Target: ubiquitin-like domain-containing protein from Saprolegniaceae.

Target sequence: MEKLQLAIPTTRDVPDEESKVDDARRLQEEDIDIVFELPDGSEVQEKFKKGQTIAVLKSYLSMEFDLPMESLKLLHRDTTLIDPYTITDYPDLEALDHVRLRVKQSRK

Starting nanobody, numbered sequentially along its chain: QLQLVESGGGLVQAGGSLRLSCTASGSTFSMGWFRQGPGKEREFVAWIVIGYGKIYYADSVKGRFTISRDNAKNTLYLQMNSLKSEDTAVYYCAAEGTGRYGGRVWGKGTRVTVSS

Structure prediction before any mutation:
Amino acid sequence: MEKLQLAIPTTRDVPDEESKVDDARRLQEEDIDIVFELPDGSEVQEKFKKGQTIAVLKSYLSMEFDLPMESLKLLHRDTTLIDPYTITDYPDLEALDHVRLRVKQSRK
Amino acid sequence: QLQLVESGGGLVQAGGSLRLSCTASGSTFSMGWFRQGPGKEREFVAWIVIGYGKIYYADSVKGRFTISRDNAKNTLYLQMNSLKSEDTAVYYCAAEGTGRYGGRVWGKGTRVTVSS
Repeated sequence: MEKLQLAIPTTRDVPDEESKVDDARRLQEEDIDIVFELPDGSEVQEKFKKGQTIAVLKSYLSMEFDLPMESLKLLHRDTTLIDPYTITDYPDLEALDHVRLRVKQSRK
Repeated sequence: QLQLVESGGGLVQAGGSLRLSCTASGSTFSMGWFRQGPGKEREFVAWIVIGYGKIYYADSVKGRFTISRDNAKNTLYLQMNSLKSEDTAVYYCAAEGTGRYGGRVWGKGTRVTVSS
């Protein structure tokens, strides 16, 4: 139990203990194509690594579209994605090559 | 390669306080803490997005834990007050570098044991 480097957040998806670090690292390096549905109804597509946090996705949107990052929410279906988590932390996203996320902009 | 070094863990009695530190080897976009208790899955504790200062806490630690940062030392702190036995865990610093492609990296962890 204590021999595993805790840079690996999941234990159920790794096939054996010796390869857990390599498998988790490989998953984090996998690409995902994200289509963002922006609040104005337009869409933009961009490629990310699955090990990147939701905060990085929001940072991309903030820089590309001049939107205040603190006002943004990203949703997958009915689930709000939160900044400290990565794509690999969400089971419904982890295995996808492509995903559609809604972008909501809150007041304030 | 961003590297994180935690310190400050130890044995403390319930009701006590402890301050954890995490020093990053380079510039960070966001940083925070997760923890893993005995027989439990790792869980989110606290997070800060440094650029605009947004801070997040897990409900279980709100009002008891405070995250802060010393920019000059590139160091993140977690002040843990009113500690409970349920706070016993290995606490992991996590961070994401300023480049979009770095991903979230982890420290090796620092152990906190809260005795009753």

All structures and binding outcomes here are computed predictions, and none has been measured in an experiment.

## Step 1: Y52I, K54Y, R104I

What happens when the starting nanobody takes Y52I, K54Y and R104I?

Prediction: It ranks worse, so the start remains the running best. Beforehand, binder Y52 touches target M69, and binder K54 has no steady partner. Binder R104 hydrogen-bonds to the target backbone at G51 and P84, lies against T53 and T86, and forms a salt bridge with D89. Isoleucine cannot make that bridge, a plausible cost, but the variant cannot be placed reliably.

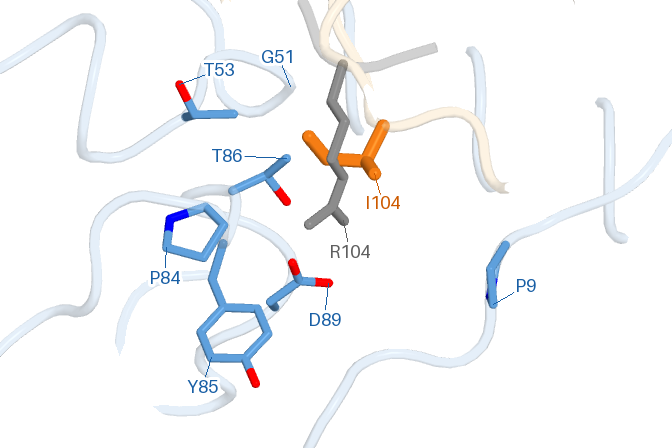
R104I, with the old side chain gray, the new one orange, and target residues including G51, T53, P84 and D89 blue. Dashes in these pictures mark polar contacts in a single prediction; only those that persist from model to model count as bonds in the text.

## Step 2: W47Y, R100P, R104A

How do W47Y, R100P and R104A fare together?

Prediction: The effect is negative, and the mutations are dropped. In the running best, binder W47 rests on target P84, while binder R100 pairs with target E46, touches F48 and bonds to Q52 through its own backbone. The variant's position is uncertain. Removing the arginines' salt bridges may matter, as may proline's constraint on the loop.

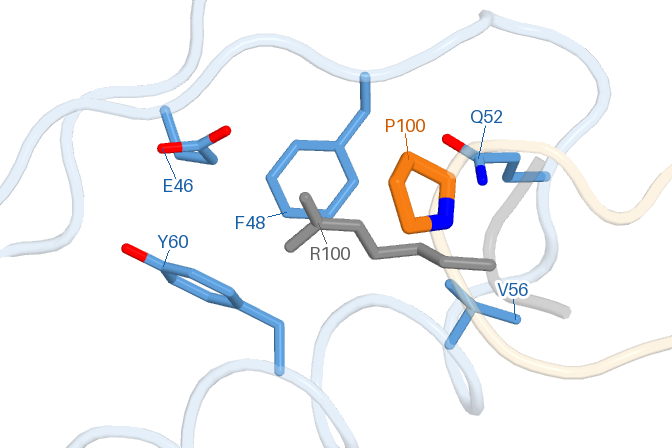
R100P laid onto the earlier pose, near target E46, F48 and Q52.

## Step 3: W47L, V49D, Y52K

What do W47L, V49D and Y52K do?

Prediction: The modelled interface deteriorates sharply, and the start stays. The original binder residues touch target P84, D83 and M69, respectively. An aspartate at binder position 49 might repel target D83, but without a dependable structure, no single mutation can be blamed.

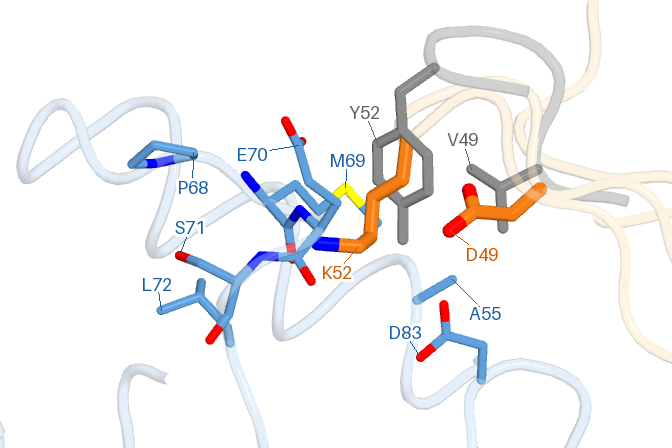
Y52K and V49D laid onto the earlier pose, near target M69, E70 and D83.

## Step 4: R100W

What if R100W exchanges a positive charge for an aromatic ring system?

Prediction: It is tolerated, ranking about the same, and is not kept. The salt bridge to target E46 goes, and tryptophan instead hydrogen-bonds to target E29 and lies along K49, G51 and Q52. The binder shifts, its R104 loses the backbone bond to target G51, and its K54 nears the like charge of target K58. Gains and losses appear to cancel.

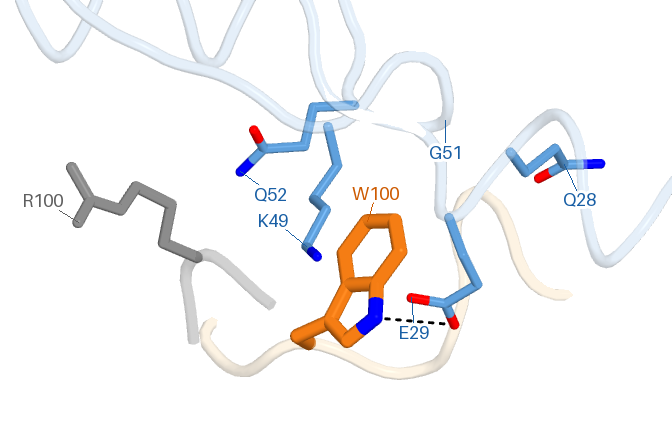
R100W near target E29, K49, G51 and Q52, with the old binder laid onto the new pose.

## Step 5: R104A

How does R104A behave alone?

Prediction: This mutation is damaging, so arginine stays. The variant has no trustworthy placement, but a methyl group is unlikely to replace arginine's reach to target P84, T86 and D89.

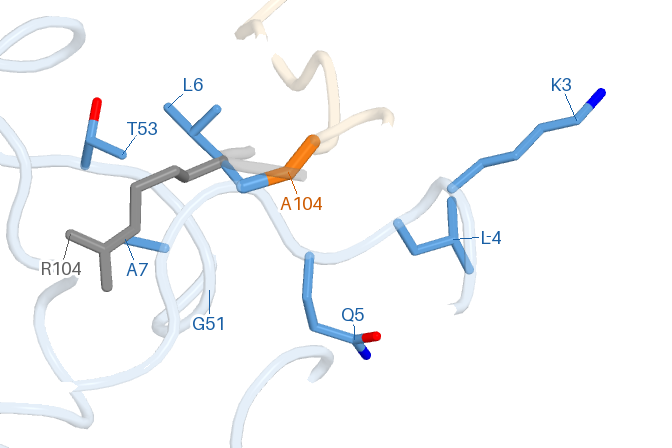
R104A, shown with target K3 through A7, G51 and T53.

## Step 6: E96L

What follows when E96L makes an acidic position hydrophobic?

Prediction: The design ranks far worse and is set aside. Binder E96 hydrogen-bonds to the backbone and side chain of target T53 and touches V56. Leucine's side chain cannot form those bonds, and its shape may fit poorly in this version of the loop. No reliable arrangement emerges to settle the cause.

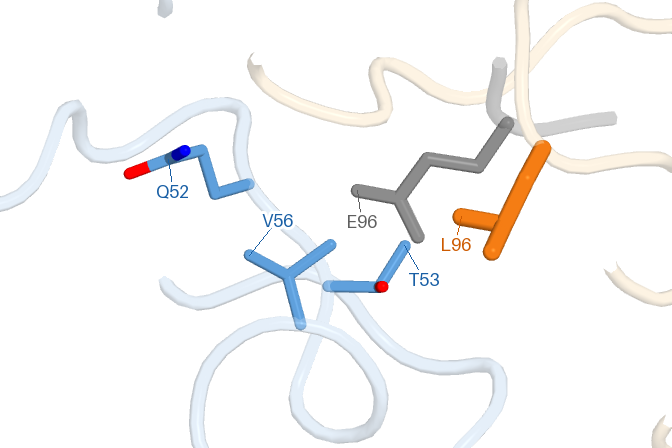
E96L beside target Q52, T53 and V56.

## Step 7: G103I

What comes of adding a branched side chain with G103I?

Prediction: The modelled interface improves greatly, making this the running best. Glycine only grazes target G51 and Q52, whereas isoleucine sits against Q28, K49 and G51. The binder shifts, bringing its Y101 onto target K49, while its F29 leaves target M69 and its E96 leaves target V56. The added packing, and perhaps a stiffer loop, seem to outweigh those losses.

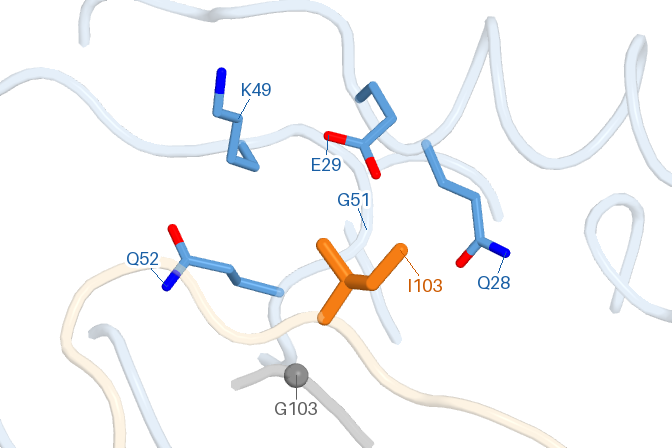
G103I among target Q28, K49, G51 and Q52.

## Step 8: W47Y, Y56S, E96V, R104Q

With binder I103 in place, what is the effect of W47Y, Y56S, E96V and R104Q?

Prediction: The combination is advantageous and is carried forward. Binder Y47 keeps the contact with target P84 and hydrogen-bonds to D83, a bond that binder position 56 gives up. Binder V96 only brushes target T53 and V56. Binder Q104 loses the bridge to target D89, but retains arginine's other contacts and adds a backbone bond to target Q28.

As the pose shifts, binder Y52 bonds to target S59, and the backbone of binder F44 to target Y85. The gain belongs to the set as a whole.

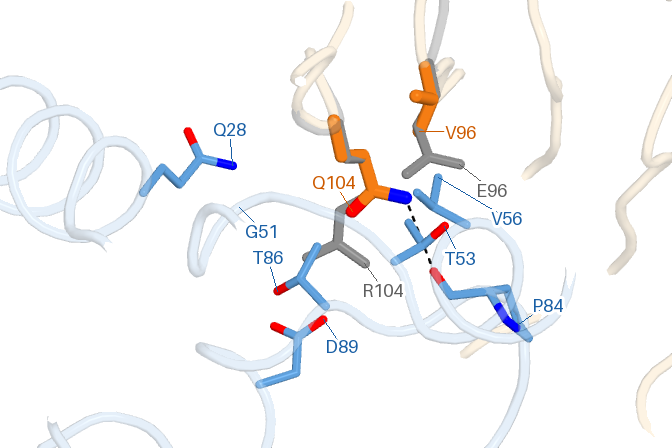
R104Q and E96V with target Q28, G51, T53, V56, P84 and D89.

## Step 9: V96G, Y101Q, I103N

How does the binder respond to V96G, Y101Q and I103N?

Prediction: The effect is strongly negative, and the step 8 design stands. There, binder Y101 and I103 both lean on target K49, while binder V96 makes little contact. Polar amides may sacrifice that packing and glycine may loosen the loop, though the new contacts cannot be established.

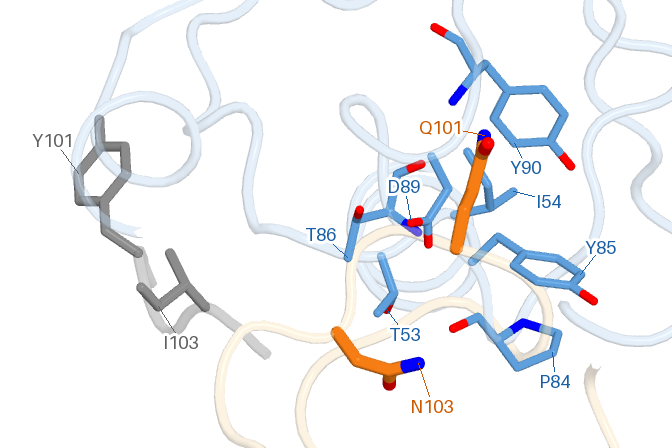
Y101Q and I103N laid onto the earlier pose, with target T53, P84, Y85 and D89.

## Step 10: F29W, Y47N, R100P

Where do F29W, Y47N and R100P leave the design?

Prediction: It ranks far worse, and none of them is kept. Binder F29 fits against target A55, V56 and S59, where tryptophan could be too large. The other mutations threaten the hydrogen bond to target D83 and remove the charge paired with target E46. With the variant's placement unresolved, these remain possibilities.

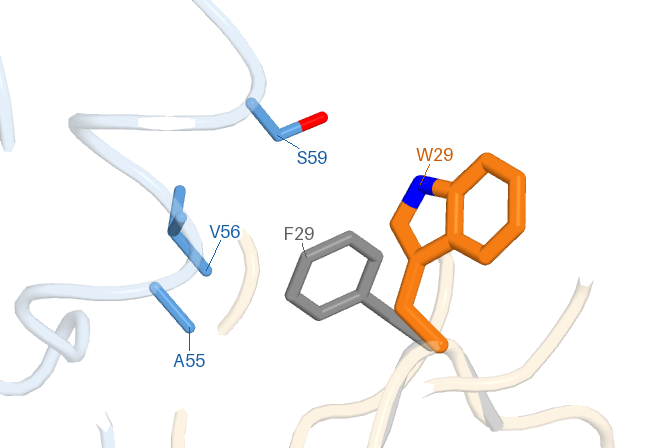
F29W laid onto the earlier pose, beside target A55, V56 and S59.

## Step 11: Y47W

What if Y47W restores the original tryptophan?

Prediction: The reversal is severely damaging, so tyrosine stays. Tryptophan still touches target P84 but neither contacts nor bonds to D83. The binder moves, and its Y52 parts from target S59. The larger ring probably disturbs how this design seats against the target loop.

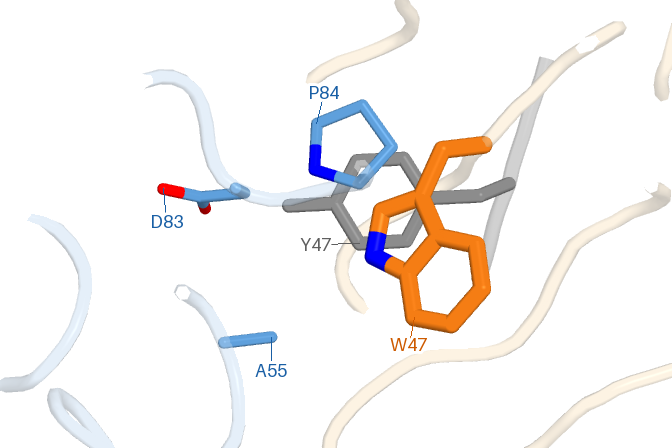
Y47W near target A55, D83 and P84.

## Step 12: V96E

And what if V96E brings back glutamate?

Prediction: The effect is neutral, and valine is retained. Glutamate recovers its hydrogen bonds to target T53, but binder Y52 loses its packing against target S59, and binder G102 its backbone bond to target Q52. These changes may offset each other. Since valine serves about as well here, lost hydrogen bonds may not fully explain leucine's result in step 6.

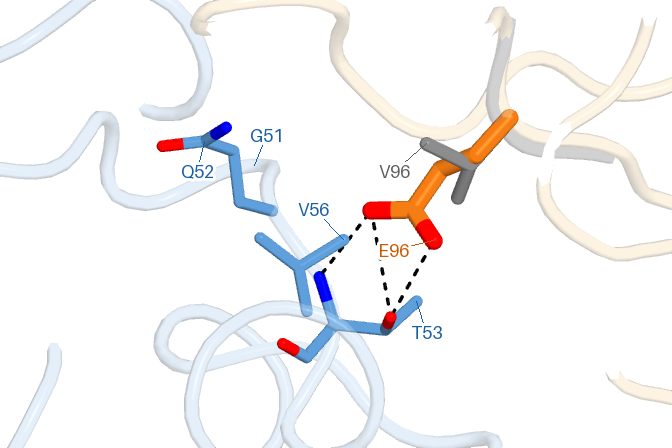
V96E beside target G51, Q52, T53 and V56.

## Step 13: Y47L, G102A, Q104R

How do Y47L, G102A and Q104R compare with the running best?

Prediction: Together they rank better, and the variant becomes the running best. Binder R104 regains the salt bridge to target D89 while giving up the bond to Q28. Binder L47 fits against target D83 and P84 without a hydrogen bond. Backbone bonds from binder positions 102 and 44 to target Q52 and Y85 disappear. The restored charge pair may drive the gain, but it is not tested alone.

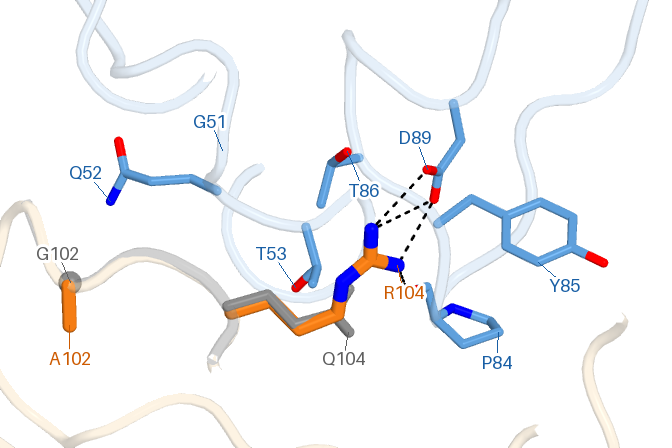
Q104R and G102A with target G51, Q52, P84, T86 and D89.

## Step 14: R104A

What does R104A do in this newer setting?

Prediction: The modelled interface deteriorates, and arginine is kept. Alanine preserves the backbone bond to target G51 but loses T53, P84, T86 and D89. A new contact between binder R42 and target L6 apparently does not compensate. As in step 5, the long side chain seems to matter.

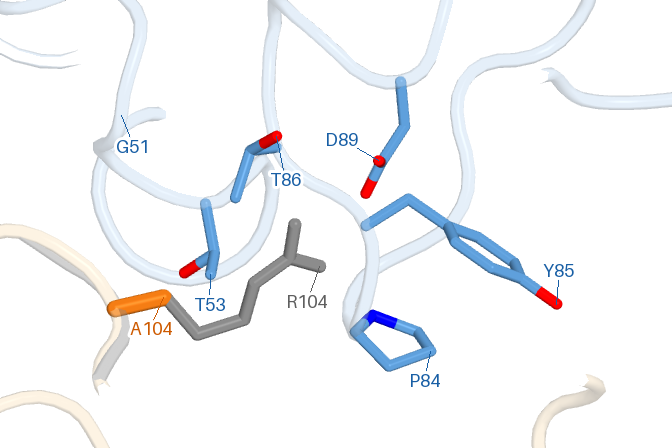
R104A with target G51, T53, P84, T86 and D89.

## Step 15: K54H, A102H, R104V

What results from K54H, A102H and R104V?

Prediction: The set is highly damaging and is discarded. In the running best, binder K54 forms a salt bridge with target D83 and touches E70, despite lying near the positive K58. The mutations probably remove that bridge and the one to target D89, while histidine at binder position 102 might crowd target Q52. The modelled complex is too uncertain to confirm this.

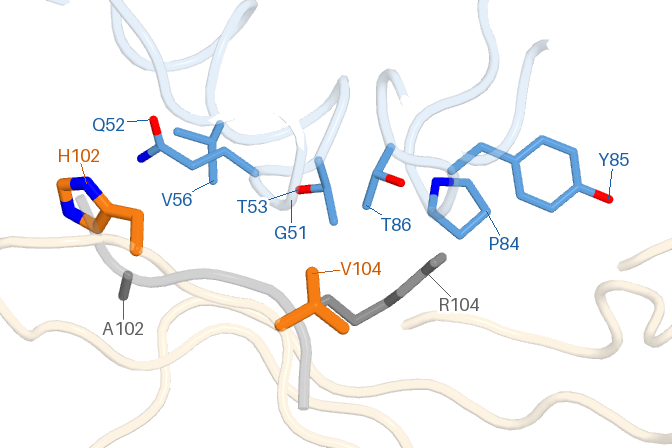
R104V and A102H laid onto the earlier pose, near target G51, Q52, T53 and P84.

## Step 16: L47N

How does L47N, polar but similar in size, perform?

Prediction: It ranks worse, so leucine stays. Asparagine touches target P84 but loses D83, although binder R104 gains a hydrogen bond to target T86. Together with step 11, this suggests that binder position 47 does best when it reaches both target D83 and P84.

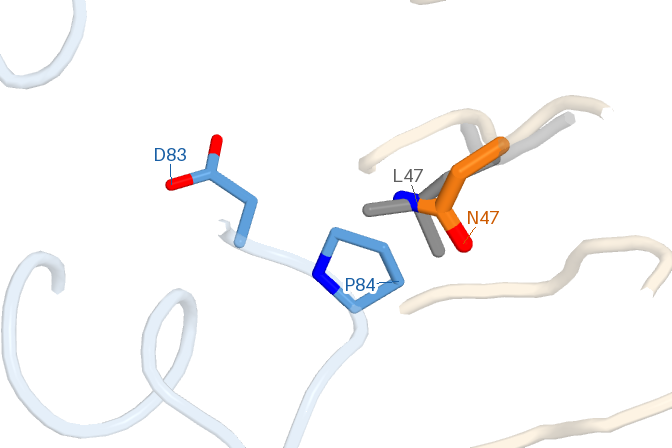
L47N beside target D83 and P84.

## The resulting design

The step 13 design is the best overall and ranks far better than the start in predicted binding. It carries W47L, Y56S, E96V, G102A and G103I.

Final sequence: QLQLVESGGGLVQAGGSLRLSCTASGSTFSMGWFRQGPGKEREFVALIVIGYGKISYADSVKGRFTISRDNAKNTLYLQMNSLKSEDTAVYYCAAVGTGRYAIRVWGKGTRVTVSS

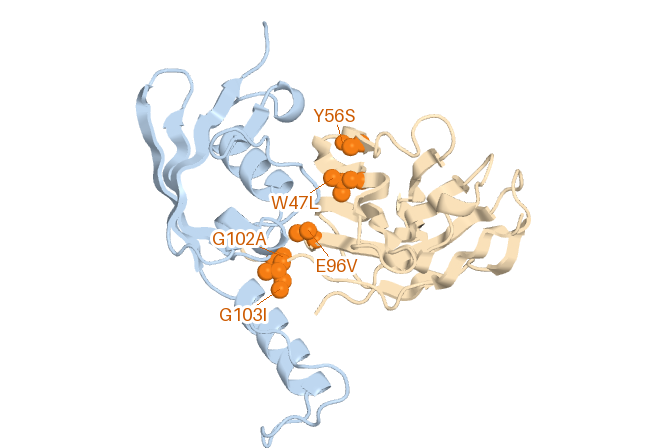
The whole final complex, with the target pale blue, the binder pale orange, and side chains that differ from the start as orange spheres.

## What does this target want from a binder?

The predictions favor isoleucine over glycine at binder position 103, against target K49 and G51, the clearest gain from a single mutation. At binder position 104 they favor a long polar side chain spanning target T53, P84 and T86. Glutamine can serve, and arginine adds a salt bridge to target D89. At binder position 47, the higher-ranked designs have leucine or tyrosine covering target D83 and P84.

Binder aromatics supply much of the remaining modelled interface, though none is tested alone: F29 and Y52 around target S59, F34 and F44 on target P84 and Y85, and Y101 on target K49. In the settings tried, binder position 96 accepts valine or glutamate, and position 100 arginine or tryptophan.

The predictions argue against alanine at binder position 104, tryptophan or asparagine at 47 in the later designs, and leucine at 96 in the starting one. Proline at 100 and aspartate at 49 are also suspect, but appear only alongside other mutations.